Scientist: The target is the bacterial probable endopeptidase p60, shown here as: MAKNLSGIPYVWGGTSTSGFDCSGFTQHIFRKAGISLPRTAAQQQAATTHIKNPKPGDLVFFGSPAHHVGIYAGNGYMYDAPRSGRTTGLHKIWSSKVTYHRAH

The starting minibinder is: EESIKEEFKAYVEEEYKKAGDKSIEAMIAIALSFFERYQKRNRENSEELLDFIIEYAIEFYRRNNS

This is the structural model for those sequences.
Amino acid sequence: MAKNLSGIPYVWGGTSTSGFDCSGFTQHIFRKAGISLPRTAAQQQAATTHIKNPKPGDLVFFGSPAHHVGIYAGNGYMYDAPRSGRTTGLHKIWSSKVTYHRAH
Amino acid sequence: EESIKEEFKAYVEEEYKKAGDKSIEAMIAIALSFFERYQKRNRENSEELLDFIIEYAIEFYRRNNS
């Protein structure tokens, strides 16, 4: 059975399309959109505004201080670089213990 | 790929028209939705395409909100 996965591989400490970690992915995307985010998930969480009613394109943080971050896609999904050995893509938000932030 | 870029231009125009939310965040989400579909269809990792679609979506936003 062929794998259906594609995307940019997760690389701890990565900040380019050759490999991302979770916060490197969000940093790259937002930089191309003209928005500067700090390097780590915890720093991104601290530097952005917490919101109660997220919309697609907002940030999703896991933990406080955050240990993971993605970009909300709506309907309980996000785009993220999930972890070593996996690639970027659309993934389900598996935890109810997330916070949503707006970077802009 | 020029045909993929043209496909995205049509996609953003349609999605922007349909969107109730016409913010920068919405444009990022539109771009990423296309990239995800492209990755699944073509099984390729394309830095050039990812950068193009984000930049184009933001430029589209600016043109429609200036």

Colleague: All structures and binding effects here are computed, not measured, and reflect how a structure prediction model rates the interface.

Scientist: What does D21E/A26D/E47P do to the binder?

Colleague: Computed binding stays about level. The binder's loop residue 21 loses its salt bridge to target Lys55, but Asp26 in helix 2 forms one, perhaps compensating. Pro47 in helix 3 still touches target Thr17, without glutamate's hydrogen bond. We keep the starting sequence as the working design.

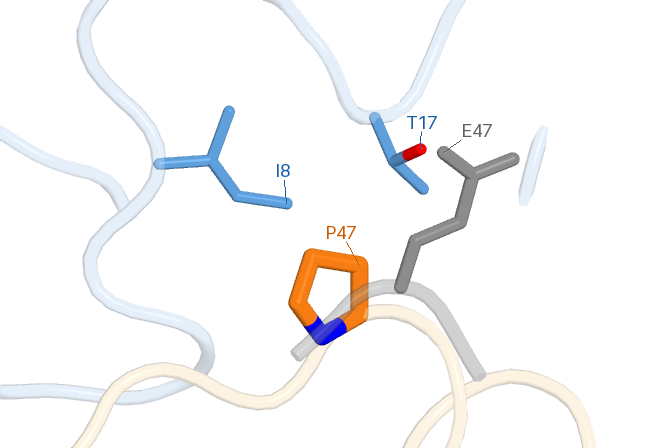
E47P beside target Ile8 and Thr17, with the old side chain gray, the new one orange and target residues blue. Each close-up shows one of several predicted models, with close polar atoms joined by dashes; the text follows the consensus of the predictions, so the two can differ.

Scientist: And L32E/E36D/E47R?

Colleague: That is predicted to weaken binding severely, leaving no reliable placement. Binder Leu32 in helix 2 normally rests against target Ile71 and Tyr79. A charge on that hydrophobic patch is plausibly costly, though losing Glu47's hydrogen bond could also matter.

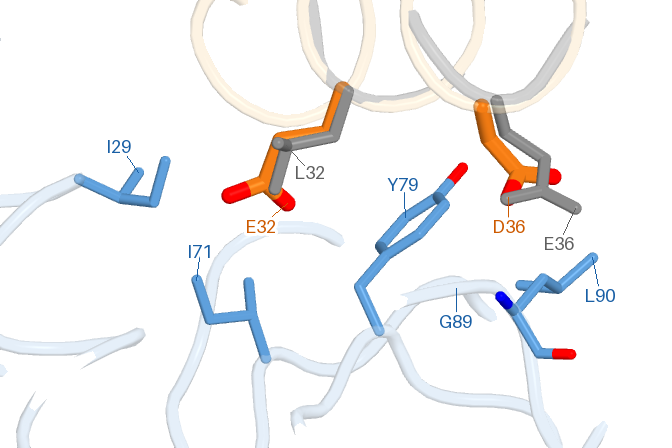
L32E/E36D overlaid on the earlier pose, near target Ile71, Tyr79 and Leu90.

Scientist: How about R43Q/E44G/I58Q?

Colleague: The predicted effect is neutral. Binder loop positions 43 and 44 have little target contact either way, and Gln58 in helix 3 meets target Ala33 as isoleucine does.

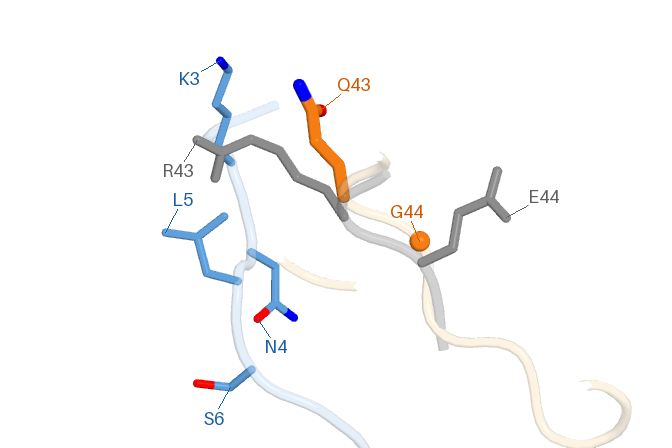
R43Q/E44G near target Lys3, Asn4, Leu5 and Ser6.

Scientist: What happens with E25H/E36D/S66Q?

Colleague: Computed binding goes up, making this the working design. In helix 2, binder His25 gives up glutamate's salt bridge to target Lys55, but removes a negative charge near target Asp58 and hydrogen-bonds to the target's Ala103 backbone. The shorter Asp36 keeps the hydrogen bond to the target's Leu90 backbone and lies against target Tyr79. Either could help, while Gln66 has no lasting contact.

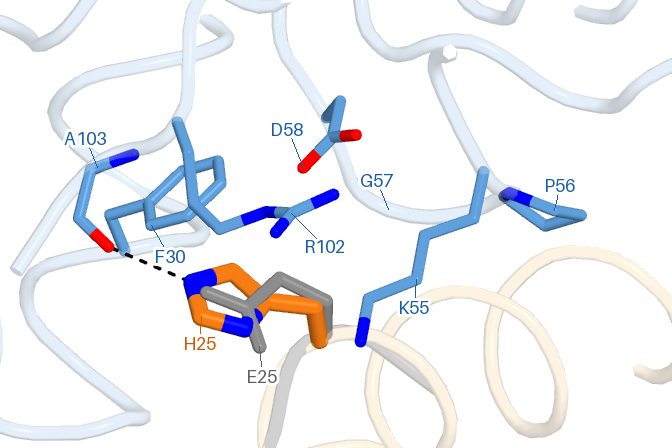
E25H among target Lys55, Gly57, Asp58, Arg102 and Ala103.

Scientist: What about I28L/L32I/D36E/R43K?

Colleague: It underperforms badly in silico, with no dependable binding position. The substitutions look mild, but three sit along the contact face of helix 2, where binder Ile28 meets target Phe30 and Ala33, and Leu32 meets target Ile29, Ile71 and Tyr79. Altered branching and length may spoil that fit.

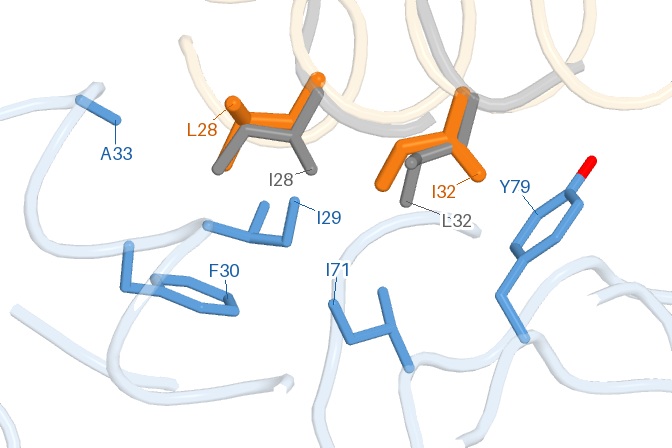
L32I/I28L overlaid on the earlier pose, by target Phe30, Ala33, Ile71 and Tyr79.

Scientist: And L32T/N45D/E55G?

Colleague: The predicted effect is negative. The smaller, polar Thr32 retains only target Tyr79 of leucine's three partners, and Gly55 in helix 3 forfeits a salt bridge to target Lys32. Binder Asp45 reaches target Thr87, but binder Ser33 loses its backbone hydrogen bond with target Tyr79.

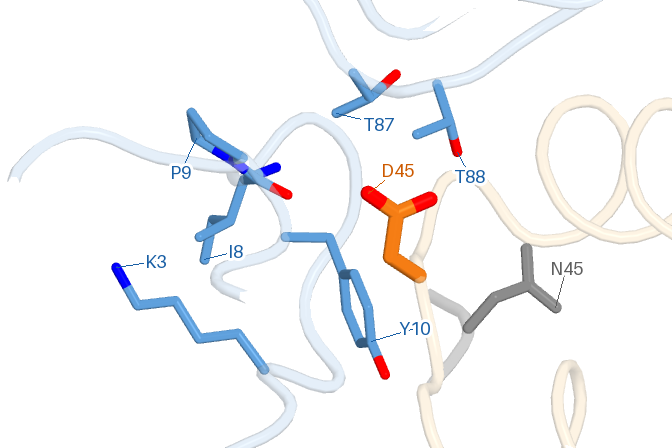
N45D near target Ile8, Thr87 and Thr88, with the old binder overlaid on the new pose.

Scientist: How does D21Y/I24T/A29V/N45H fare?

Colleague: Computed binding hardly moves. Binder Tyr21 trades its salt bridge for packing against target Lys55 and Pro56, Val29 adds target Ala73, and His45 meets target Ile8, while Thr24 remains marginal. Those gains may offset two losses: binder Leu32's contact with target Ile71, and Asp36's hydrogen bond.

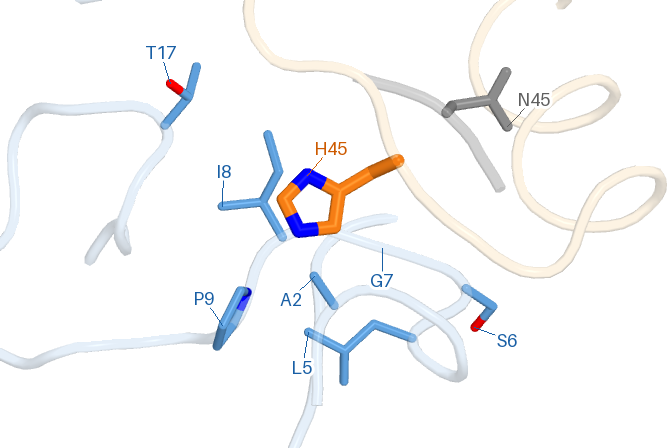
N45H near target Ser6, Gly7, Ile8 and Pro9.

Scientist: What comes of D21I/L32K/S46A?

Colleague: Computed binding goes down sharply, and the binder's placement becomes uncertain. Lysine brings a charge to the hydrophobic patch that binder Leu32 covers, making it the likeliest cause. Replacing Asp21 is tolerated in other designs, and loop residue Ser46 only grazes target Lys3.

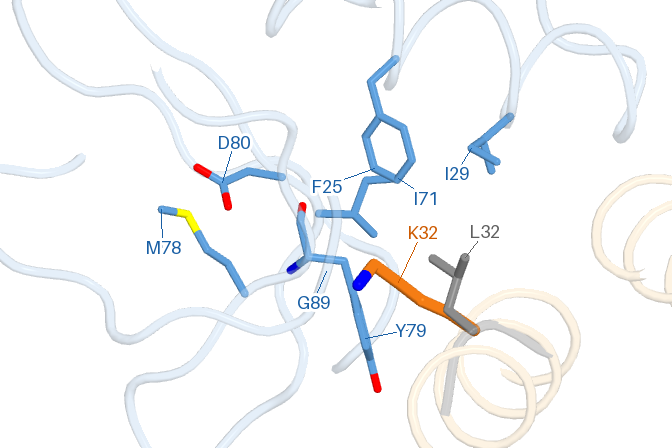
L32K overlaid on the earlier pose, among target Ile29, Ile71 and Tyr79.

Scientist: And E1Q/N45S/E55D?

Colleague: This outperforms the working design in silico and replaces it. Binder Asp55 preserves the salt bridge to target Lys32, Ser45 brushes target Ser6, Gly7 and Ile8, and Gln1 has no stable contact. Binder Ile28 shifts from target Ala33 to Ile29, and other packing is lost, so the contacts don't explain the gain.

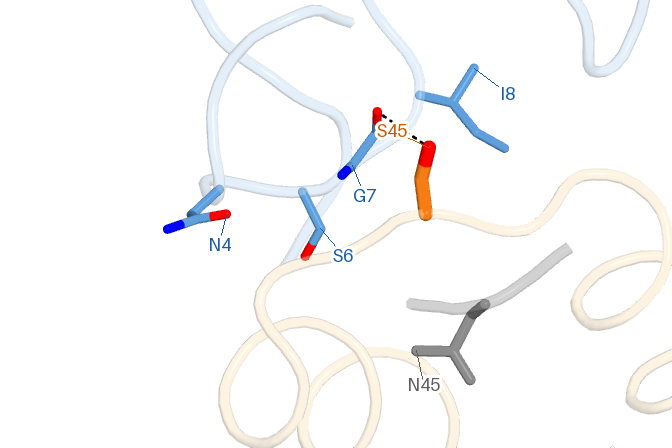
N45S beside target Asn4, Ser6, Gly7 and Ile8.

Scientist: What does L32I/Q39M/E44Q do?

Colleague: It is predicted to impair binding. Binder Ile32 still reaches target Ile71 and Tyr79 and adds target Ile29, but neighboring Ser33 loses its backbone hydrogen bond. Further along helix 2, methionine cannot replace Gln39's hydrogen bond to the target's Thr88 backbone. These polar losses may matter more than peripheral position 44.

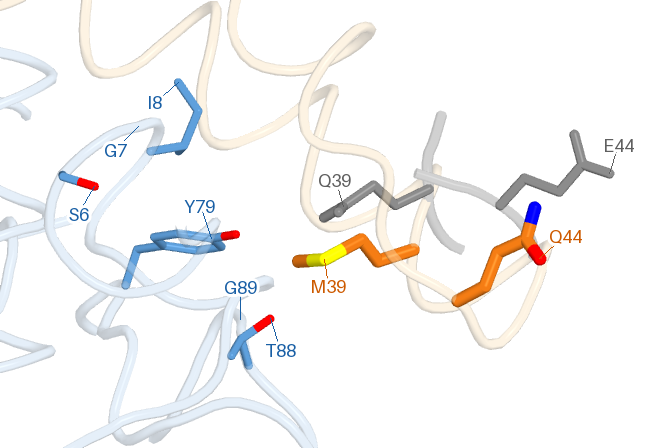
Q39M/E44Q near target Gly7, Thr88 and Gly89.

Scientist: How about D21Y/H25Y/A29F/E47L?

Colleague: It roughly ties in silico. Binder Tyr25 keeps the hydrogen bond to target Ala103 and adds target Phe30, while Phe29 extends from target Pro56 to Ala73 and Tyr79. Leu47 swaps a hydrogen bond with target Ser18 for contact with target His28. Tyr21 loses the salt bridge, and binder Ser23 and Ser33 lose hydrogen bonds, perhaps canceling the extra packing.

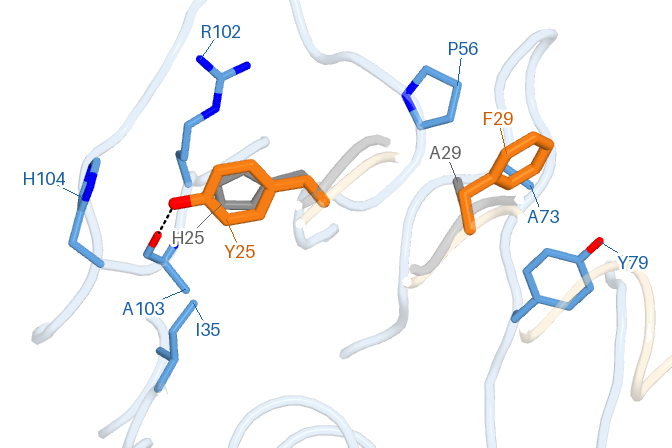
H25Y/A29F with target Pro56, Ala73, Tyr79, Arg102 and Ala103.

Scientist: And A19R/F35W/E44D?

Colleague: Predicted binding is essentially unchanged. Binder Trp35 in helix 2 leans on target Ile8 and Thr88, where phenylalanine only skims Ile8, without evident benefit. Loop residues Arg19 and Asp44 make no persistent contact.

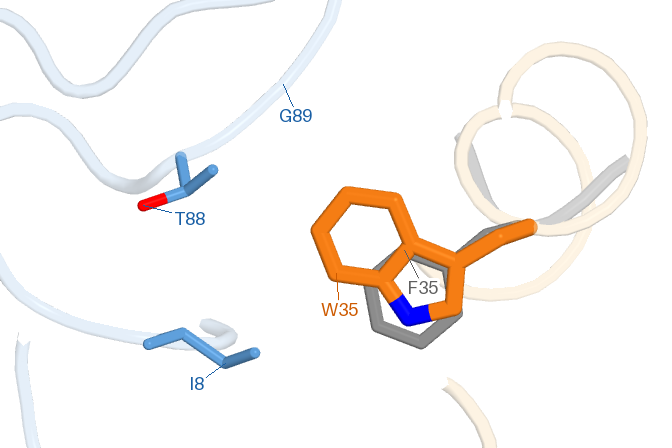
F35W beside target Ile8, Thr88 and Gly89.

Scientist: What follows from D21A/D36K/I58L?

Colleague: The predicted effect is strongly negative. Binder Lys36 still touches target Leu90 but loses both the backbone hydrogen bond and target Tyr79. Aspartate can accept a hydrogen bond from a backbone NH, which lysine's side chain cannot. Ala21 also drops its salt bridge, and binder Ser23 and His25 let go of target Lys55, although Leu58 adds target Lys32.

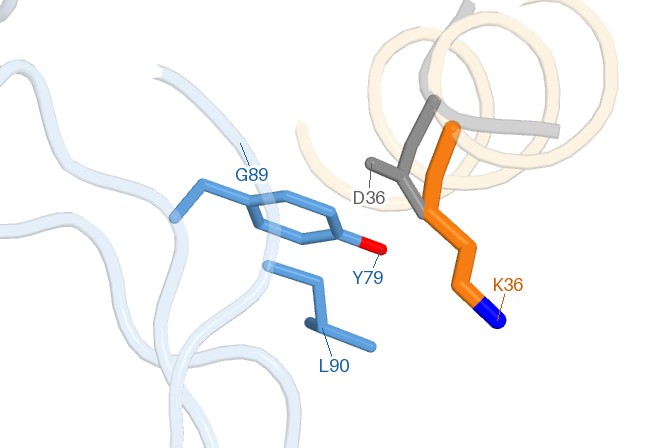
D36K near target Tyr79, Gly89 and Leu90.

Scientist: What about E44D/S45N/D55E?

Colleague: Computed binding holds about steady. Binder Glu55 bridges to target Lys32 just as aspartate does, and Asp44 and Asn45 lose only faint contacts. This restores the starting residues at 45 and 55, so neither is clearly responsible for the earlier gain.

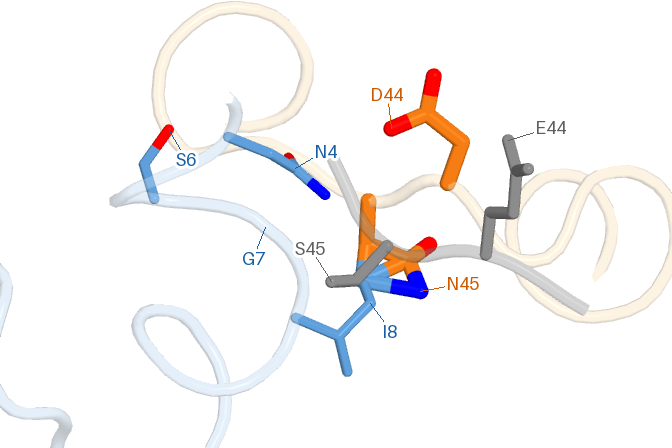
S45N/E44D near target Asn4, Ser6, Gly7 and Ile8.

Scientist: And R43F/L50F/D55N?

Colleague: There is little predicted change. In helix 3, binder Phe50 reaches target Trp12, Phe25 and Ile29, where leucine touches target Ile8. Neutral Asn55 stays against target Lys32 without the salt bridge, so gain and loss may balance. Phe43 remains peripheral.

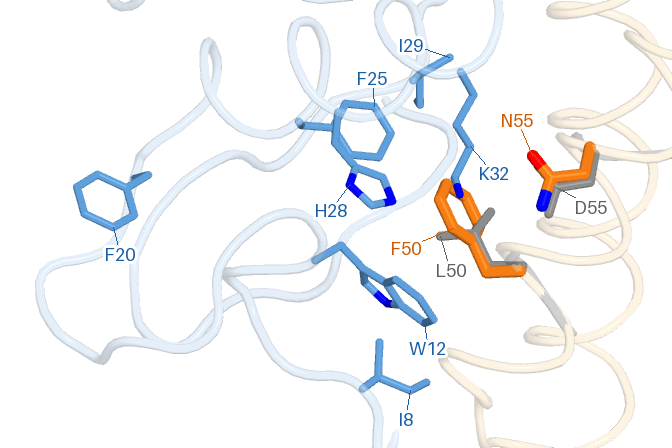
L50F/D55N with target Trp12, Phe25, Ile29 and Lys32.

Scientist: How does L32K/D51Q/R62L turn out?

Colleague: It is predicted to weaken binding drastically, and no trustworthy arrangement emerges. Lysine again replaces the binder's hydrophobic Leu32. Gln51 also removes the charge of an aspartate in helix 3 that pairs with target Lys32 and hydrogen-bonds to target His28. Both could hurt, whereas Arg62 has only glancing contacts to lose.

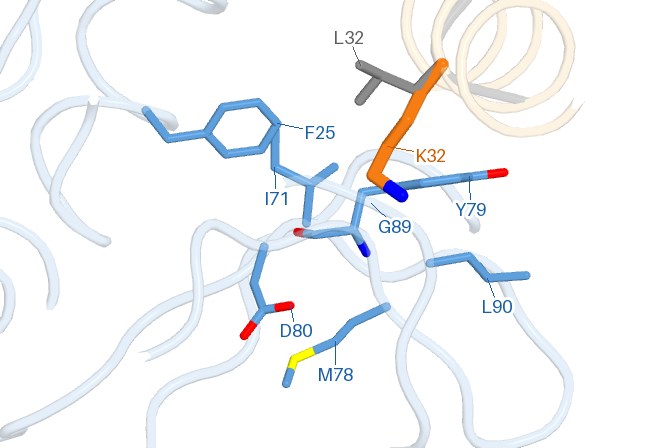
L32K overlaid on the earlier pose, near target Ile71, Tyr79 and Leu90.

Scientist: What happens with A26Y/D36L/I58W?

Colleague: Computed binding falls steeply, and the binder docks differently. Binder Leu36 leaves target Tyr79 and Leu90 for Phe30, Ala33 and Gly57. Trp58 moves from target Ala33 to Trp12, and Tyr26 grazes target Lys32 instead of Pro56. Losing aspartate's hydrogen bond or adding two bulky rings could drive the shift.

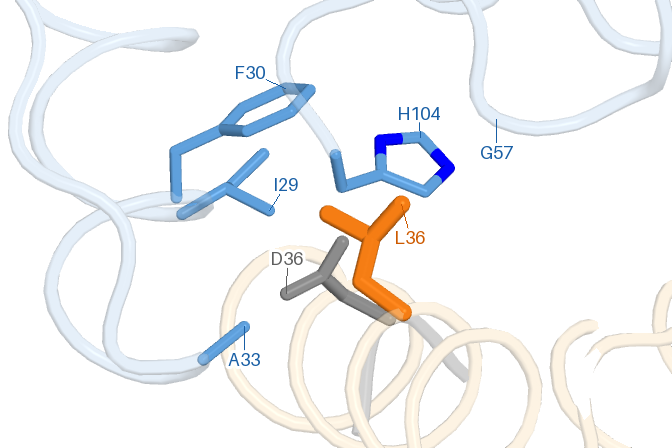
D36L near target Phe30, Ala33 and Gly57, with the old binder overlaid on the new pose.

Scientist: And I4V/R43G/I54V/I58V?

Colleague: This is predicted to improve binding, so it becomes the working design. In helix 3, binder Val54 keeps target Ile29 and Lys32, Val58 keeps target Ala33, and Leu50 regains target Ile29. Smaller side chains may let the helix settle better, but their effect can't be separated from Gly43, which brushes target Gly7, or Val4, which has no stable contact.

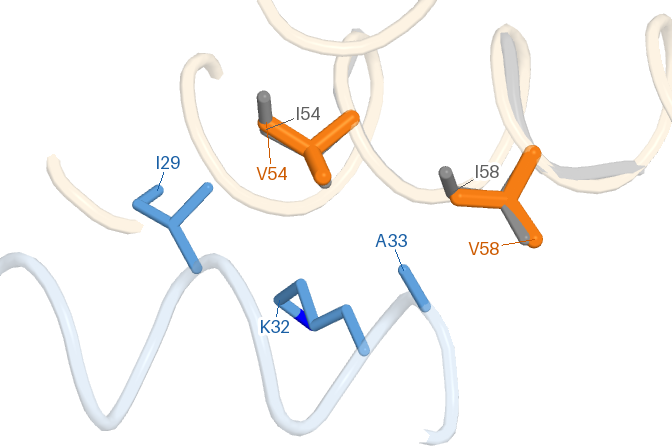
I54V/I58V against target Ile29, Lys32 and Ala33.

Scientist: Which design is best overall?

Colleague: That one, with predicted binding far above the start and a confidently modelled interface. It carries E1Q/I4V/E25H/E36D/R43G/N45S/I54V/E55D/I58V/S66Q and reads: QESVKEEFKAYVEEEYKKAGDKSIHAMIAIALSFFDRYQKRNGESSEELLDFIVDYAVEFYRRNNQ

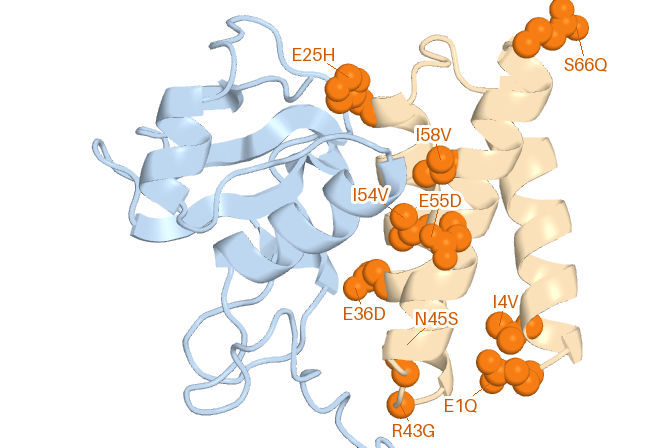
The final complex, with the target pale blue, the binder pale orange and side chains differing from the start as orange spheres.

Scientist: So what does this target want from a binder?

Colleague: The predictions favor a hydrophobic center on helix 2, with binder Ile28 and Leu32 covering target Ile29, Phe30, Ile71 and Tyr79. Around it they favor hydrogen bonds to the target's backbone: binder His25 to Ala103, Asp36 to Leu90 and Gln39 to Thr88. Tyrosine also appears tolerated at 25.

On helix 3, they favor modest hydrophobic side chains at 54 and 58, facing target Ile29 and Ala33. Acids at binder positions 51 and 55 complement target Lys32, though the charge at 55 seems less critical. Binder loop positions 43 to 45 are permissive, and larger rings at 29, 35 or 50 add contact without a clear predicted gain.

The predictions argue against replacing binder Leu32, especially with a charged residue, and against lysine or leucine at 36. Every such design underperforms in silico, though each carries other mutations too, so these single-position preferences remain inferences.